Engineer: A binder has to cover a protein's oily patches while accommodating the charged and polar groups between them. Here a nanobody faces that problem on a bacterial Imm33-like domain-containing protein.

The target is: MEKQEDVCSRFGAVAEPPALGAKLGIALATIGELPINGLRVRLDEACGWFIWGGGEASTDPDFYQPLHVAHVAEFLPSVEPYLSLPPGYRFQIAGGHEDVWFDPALLAEK

The starting binder is: EVQLLESGGGEVQPGGSLRLSCAASGFRVSSSWTSWYRQAPGKQREWVSEIDFLGRIRYAESVKGRFTISRDNAKNTLYLQMSSLRAEDTAVYYCAKDQIDGEYEFGLHWGQGTLVTVKP

Co-folded model of the target and the binder:
Amino acid sequence: MEKQEDVCSRFGAVAEPPALGAKLGIALATIGELPINGLRVRLDEACGWFIWGGGEASTDPDFYQPLHVAHVAEFLPSVEPYLSLPPGYRFQIAGGHEDVWFDPALLAEK
Amino acid sequence: EVQLLESGGGEVQPGGSLRLSCAASGFRVSSSWTSWYRQAPGKQREWVSEIDFLGRIRYAESVKGRFTISRDNAKNTLYLQMSSLRAEDTAVYYCAKDQIDGEYEFGLHWGQGTLVTVKP
Repeated sequence: MEKQEDVCSRFGAVAEPPALGAKLGIALATIGELPINGLRVRLDEACGWFIWGGGEASTDPDFYQPLHVAHVAEFLPSVEPYLSLPPGYRFQIAGGHEDVWFDPALLAEK
Repeated sequence: EVQLLESGGGEVQPGGSLRLSCAASGFRVSSSWTSWYRQAPGKQREWVSEIDFLGRIRYAESVKGRFTISRDNAKNTLYLQMSSLRAEDTAVYYCAKDQIDGEYEFGLHWGQGTLVTVKP
């Protein structure tokens, strides 16, 4: 499994490792669907990751469940190498496919 | 609509015990991240204990070994069994449900609270 600093280096990103006790959002009902998607926004009280499988994320209030970073590998071990990508980054992964990019809209203030 | 109703508070002497209940509606405690918080007079509300989505339990250091969180999925109710109570445990106790909406907001839905007073 590729290390987090190696993924960040490959995409020219400065790593921001999330605390293992921080919360992220994961759409547990979508596990098993491909591609696996992640996006990271900047939050004060959470690491900012939101992760789901398949197509478009739902806007339902219960789409994501909170989960500590330390436990994400129990559900989706394949996302662990990407978790140090800083806020503003997205990824999509499926088998041998990998797409990682910066989306400045994720950092827009509300 | 999500609602949480705490009960079981009261006055107790030091070293005593109480069992708090939190009746939930509008969601299933069995598949939710639920927790107990407390707020002493003049202090900020503080986290006490939680059961996460996976059923894993954590406690604040100040209550470890004295408080036990549990749930009854058939009754859709969260509990806090408190024992070896101390004066510093005096507070309004709240149950809460974690939630995330589609705007990437972490938040808590709160109950109204139940008062626990520990006095000689």

Analyst: Structures and binding outcomes alike are computed here, and none is measured. Numbering is sequential along each chain, without an antibody scheme.

Engineer: Would the binder bind better or worse after Glu50→Thr and Asp98→Leu?

Analyst: Worse, the predictions suggest. Originally, Glu50 in CDR2 grazes target His68, and Asp98 in CDR3 forms a salt bridge with target Lys23. The variant has no reliable pose. Losing the charge pair may hurt, but the substitutions' effects cannot be separated.

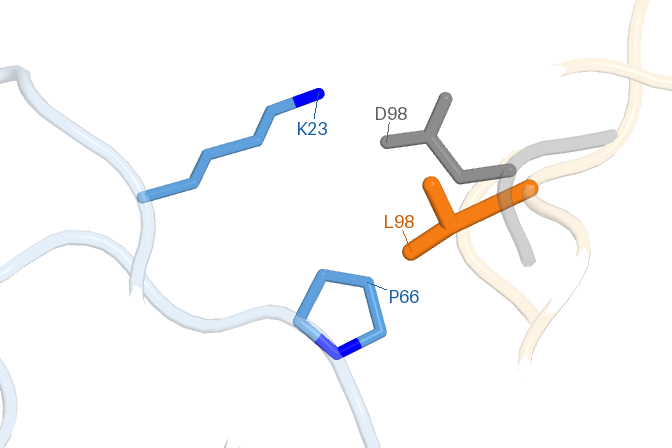
Asp98→Leu, overlaid on the earlier pose, with the old side chain gray, the new one orange, and target Lys23 and Pro66 blue. Here and below, any dashes link polar atoms that lie close in one sampled model; the description keeps to bonds found in a majority of the models.

Engineer: Is Phe53→Tyr with Ile100→Thr an upgrade over the start?

Analyst: No, a predicted downgrade. Phe53 in CDR2 lies against target Leu28 and Gln65, and Ile100 in CDR3 against target Phe50, Tyr64 and Pro66. Both substitutions bring hydroxyls to largely nonpolar surfaces, so either could be responsible. The variant cannot be placed with confidence.

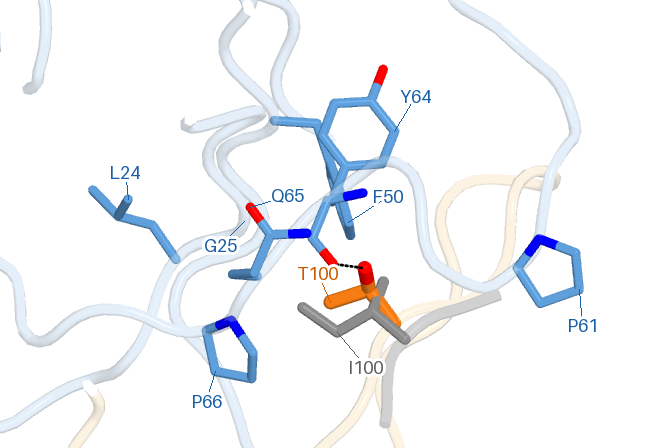
Ile100→Thr beside target Phe50, Tyr64 and Pro66.

Engineer: Should Trp33→Glu be considered a downgrade?

Analyst: No, essentially a lateral move in the predictions. The CDR1 tryptophan covers target Lys23, Pro66, Leu67 and His68, whereas glutamate makes a salt bridge to that lysine, perhaps offsetting the lost packing. Tryptophan stays.

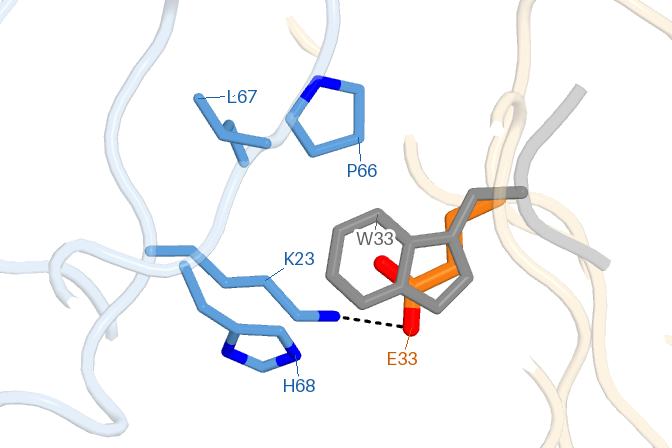
Trp33→Glu near target Lys23, Pro66, Leu67 and His68.

Engineer: After Phe106→Gln, does the binder attach better?

Analyst: No, it is predicted to attach less well. This CDR3 ring nestles among target Lys23, Leu24, Leu43, Ala46 and Phe50. With glutamine, no dependable pose emerges. A polar amide probably makes a poor replacement in such oily surroundings.

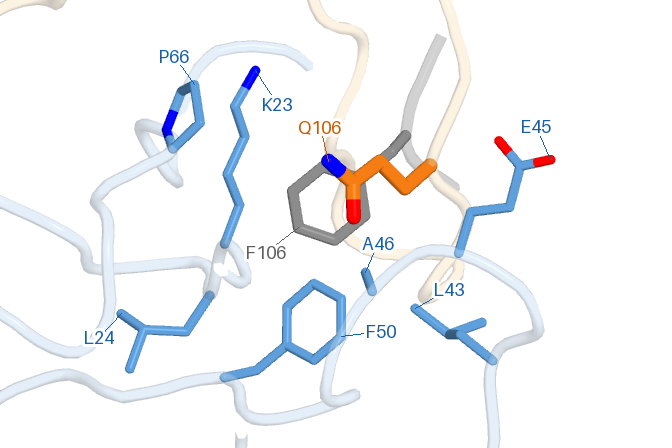
Phe106→Gln among target Lys23, Leu24, Leu43, Ala46 and Phe50.

Engineer: Would binding be better or worse after Arg56→Asn?

Analyst: Neither, it is expected to be similar. Arg56 in CDR2 rests against and hydrogen-bonds to target His71, and forms a salt bridge with target Glu74. Asparagine only brushes the histidine, but binder Leu54 now leans on it, possibly compensating. The start remains the best design so far.

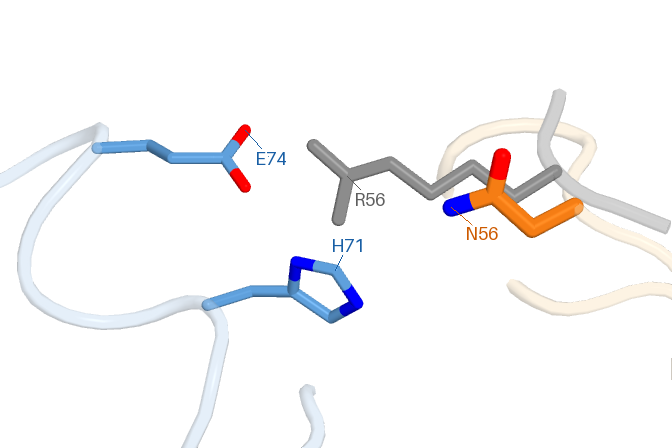
Arg56→Asn beside target His71 and Glu74.

Engineer: Is Tyr104→Gly an upgrade?

Analyst: No, it is a computed downgrade. Tyr104 in CDR3 contacts target Leu39, Val41, Phe50 and Tyr64, and the variant's placement is uncertain. Glycine offers no side chain to cover that hydrophobic patch and may also loosen the loop.

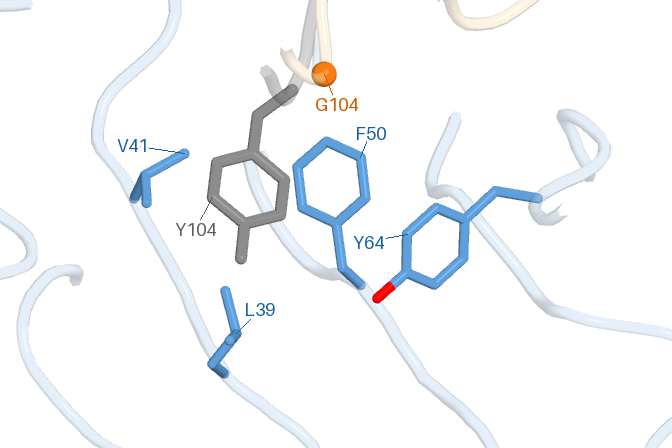
Tyr104→Gly near target Leu39, Val41, Phe50 and Tyr64.

Engineer: Does Trp33→Glu together with Asp101→Val count as a downgrade?

Analyst: No, it is modelled as a lateral move, and neither is kept. Binder Glu33 again pairs with target Lys23. Asp101 in CDR3 skims target Pro61, while valine finds no lasting contact, so little seems at stake there. Binder Phe53 trades target Gln65 for Phe75, and binder Asp98 picks up target Pro66.

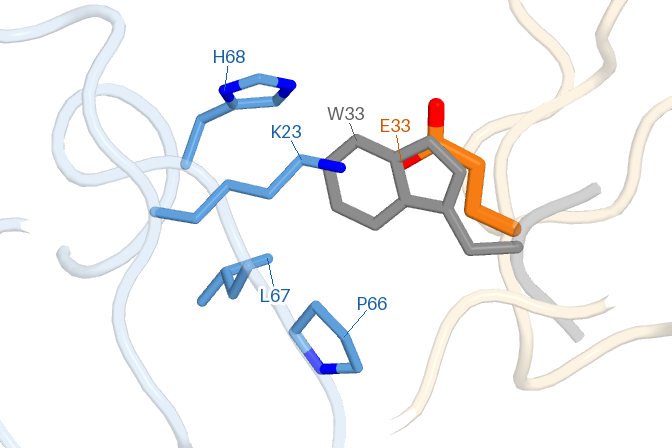
Trp33→Glu with target Lys23, Pro66, Leu67 and His68.

Engineer: Does the binder attach better after Tyr104→Leu?

Analyst: Yes, it is predicted to attach better, making this the best design so far. Leucine keeps target Phe50 and Tyr64 but gives up Leu39 and Val41, so the contacts alone do not explain the gain. Given glycine's result, the position seems to need some hydrophobic bulk, though not a ring.

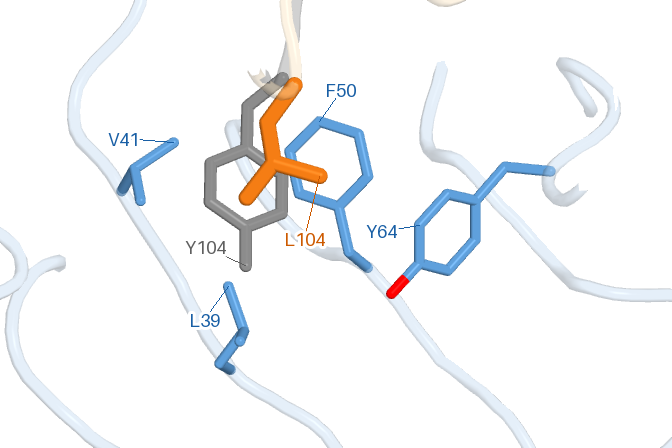
Tyr104→Leu near target Leu39, Val41, Phe50 and Tyr64.

Engineer: Would that design bind better or worse after Asp98→Glu?

Analyst: Better, by prediction, and glutamate is carried forward. Either acid forms the salt bridge with target Lys23. Binder Ile100 gains a backbone-to-backbone hydrogen bond with target Asp62, while binder Arg56 loses its hydrogen bond to target His71. The extra methylene may let CDR3 settle while preserving the charge pair.

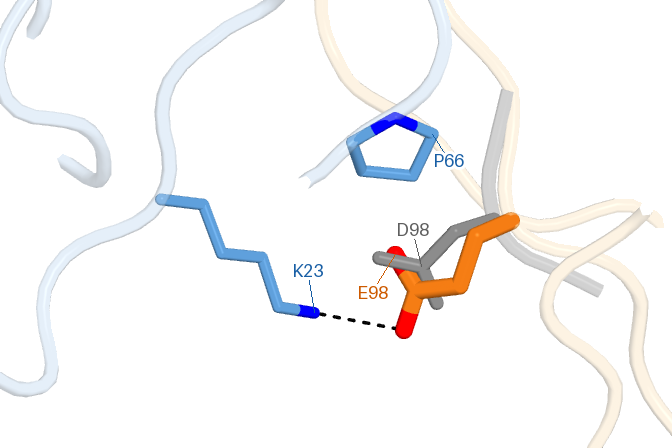
Asp98→Glu beside target Lys23 and Pro66.

Engineer: Is Trp33→Leu an upgrade over the best design so far?

Analyst: Yes, a large predicted upgrade, and it is kept. Leucine retains target Lys23 and Pro66 but releases Leu67 and His68. Binder Glu50 now hydrogen-bonds to that histidine, binder Arg58 settles against it, and binder Phe53 reaches target Ile26. The smaller side chain plausibly gives CDR2 room to approach.

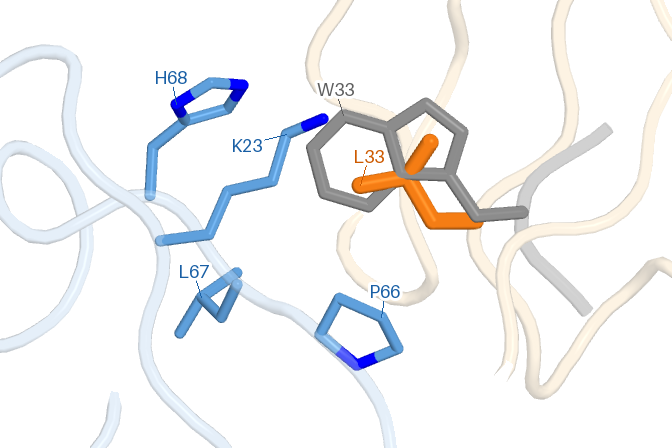
Trp33→Leu near target Lys23, Pro66, Leu67 and His68.

Engineer: Should Ser31→Thr with Arg56→Asn be considered a downgrade?

Analyst: No, a predicted upgrade, and both are adopted. In CDR1, Ser31 scarcely reaches target Leu28 and Gln65, whereas threonine, with its added methyl, sits against that leucine. Binder Asn56 gives up arginine's salt bridge to target Glu74 but stays against target His71 and hydrogen-bonds to it. Asparagine alone makes little difference in the starting binder, but the background has changed, so neither substitution gets sole credit.

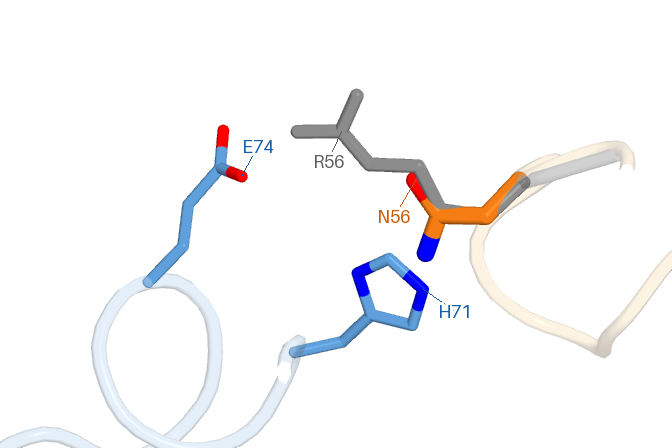
Arg56→Asn with target His71 and Glu74.

Engineer: After the reversal Leu33→Trp, does the binder attach better?

Analyst: No, it is expected to attach less well, so leucine stays. Tryptophan regains target Leu67 and His68, but binder Glu50 loses its hydrogen bond to that histidine. This supports the idea that the bulky ring obstructs a neighbour's interaction.

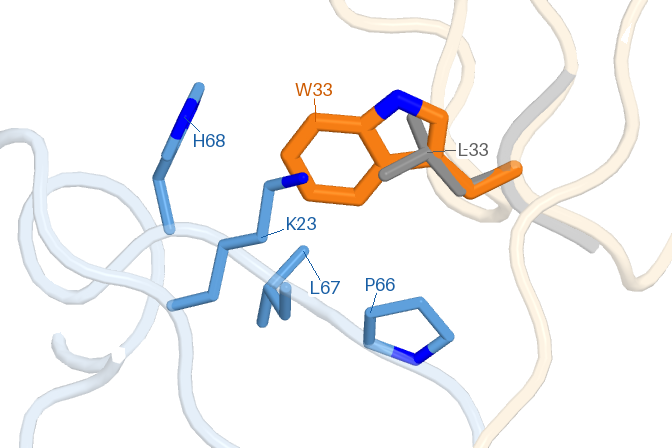
Leu33→Trp beside target Lys23, Pro66, Leu67 and His68.

Engineer: Would binding be better or worse after Asn56→His?

Analyst: Neither, the prediction is similar, and asparagine is retained. Histidine still lies against target His71, but its hydrogen bond goes to target Glu74, which it also rests against. Exchanging polar partners appears to be an even trade.

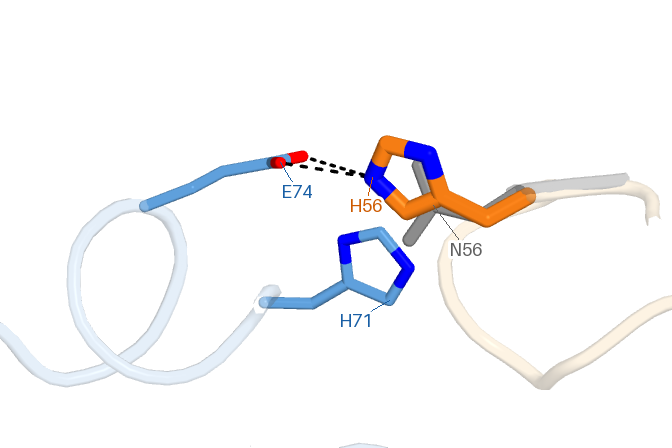
Asn56→His near target His71 and Glu74.

Engineer: Is Asn56→Asp with Ile100→Met an upgrade?

Analyst: No, a large predicted downgrade. Aspartate preserves asparagine's contacts with target His71, though its charge may repel nearby target Glu74. Methionine keeps target Phe50 and Pro66 and reaches Leu24 and Gly25, but loses Tyr64, Gln65 and the backbone bond to Asp62.

The changes spread. Binder Thr31, Glu98 and Phe106 lose packing against target Leu28, Pro66 and Lys23, respectively. New contacts, including a salt bridge from binder Glu50 to target Lys23, apparently fail to compensate. Replacing a branched side chain with a longer, flexible one may unseat CDR3, but neither substitution is tested alone.

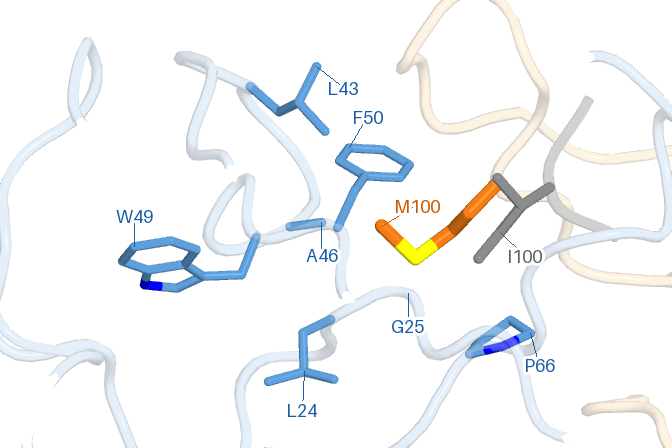
Ile100→Met among target Leu24, Gly25, Phe50 and Pro66.

Engineer: Does Arg58→Ser count as a downgrade?

Analyst: No, it is computed to be a lateral move. Arg58 in CDR2 leans on target His68, while serine has no persistent contact, suggesting that this packing contributes little. Arginine stays.

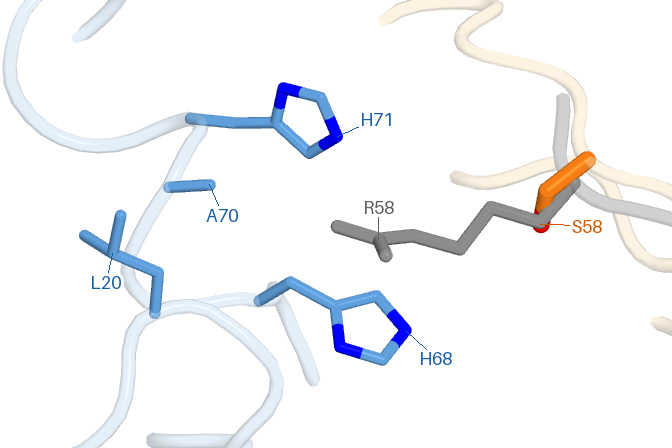
Arg58→Ser near target Leu20, His68, Ala70 and His71.

Engineer: Does the binder attach better after Phe53→Val?

Analyst: No, less well in the predictions. Phenylalanine spans target Ile26, Leu28, Gln65, Leu67 and Phe75, of which valine reaches only Leu28 and Phe75. Binder Thr31 also loses target Leu28, and binder Leu54 exchanges target Leu67 for Glu74. Valine is hydrophobic but probably too small for this patch.

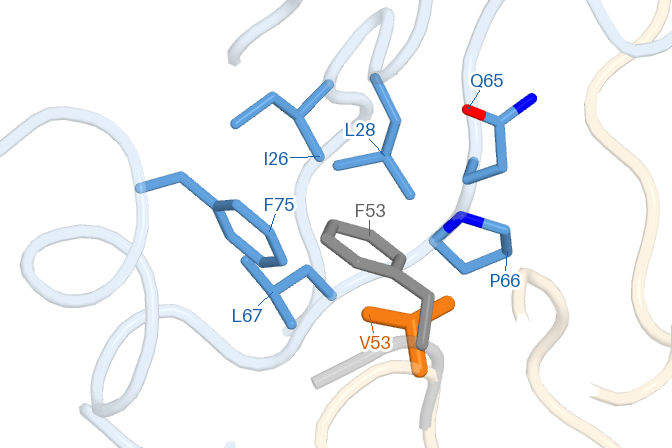
Phe53→Val among target Ile26, Leu28, Gln65, Leu67 and Phe75.

Engineer: Would binding be better or worse after Arg58→Glu?

Analyst: Neither, it is expected to be similar, and the substitution is not kept. Glutamate loses arginine's contact with target His68 and finds no stable replacement. Together with serine's result, this suggests that charge matters little here.

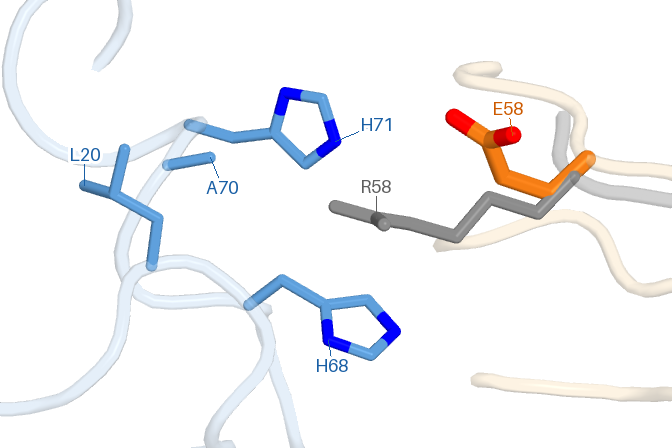
Arg58→Glu near target Leu20, His68, Ala70 and His71.

Engineer: Which design is best overall?

Analyst: The one carrying Ser31→Thr, Trp33→Leu, Arg56→Asn, Asp98→Glu and Tyr104→Leu. It is predicted to bind far better than the start, with a confidently modelled interface.

Its sequence is: EVQLLESGGGEVQPGGSLRLSCAASGFRVSTSLTSWYRQAPGKQREWVSEIDFLGNIRYAESVKGRFTISRDNAKNTLYLQMSSLRAEDTAVYYCAKEQIDGELEFGLHWGQGTLVTVKP

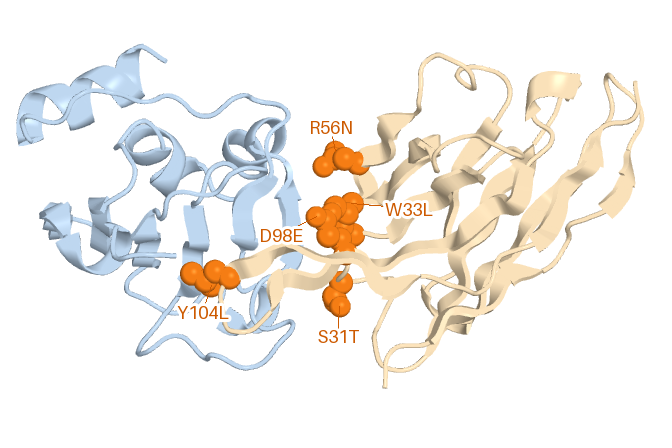
The final complex, with the target pale blue, the binder pale orange, and side chains that differ from the start as orange spheres.

Engineer: What does this target want from a binder?

Analyst: The predictions favor well-fitted hydrophobic side chains. Binder Ile100, Leu104 and Phe106 gather around target Phe50, while binder Phe53 spreads its ring over the patch containing target Leu28 and Phe75. At binder position 33, leucine is favored over tryptophan, apparently leaving room for binder Glu50 to bond with target His68.

Around that packing, they favor binder Glu98 opposite target Lys23, and binder Thr31 together with Asn56, beside target Leu28 and His71 respectively. In the binder, histidine serves about as well at 56, and position 58 tolerates either charge or none.

They argue against glycine at binder position 104, glutamine at 106 and valine at 53. The pairs Glu50→Thr with Asp98→Leu, Phe53→Tyr with Ile100→Thr, and especially Asn56→Asp with Ile100→Met are also disfavored. For predicted binding, a side chain's fit with its neighbours seems to matter more than how much of the target it touches.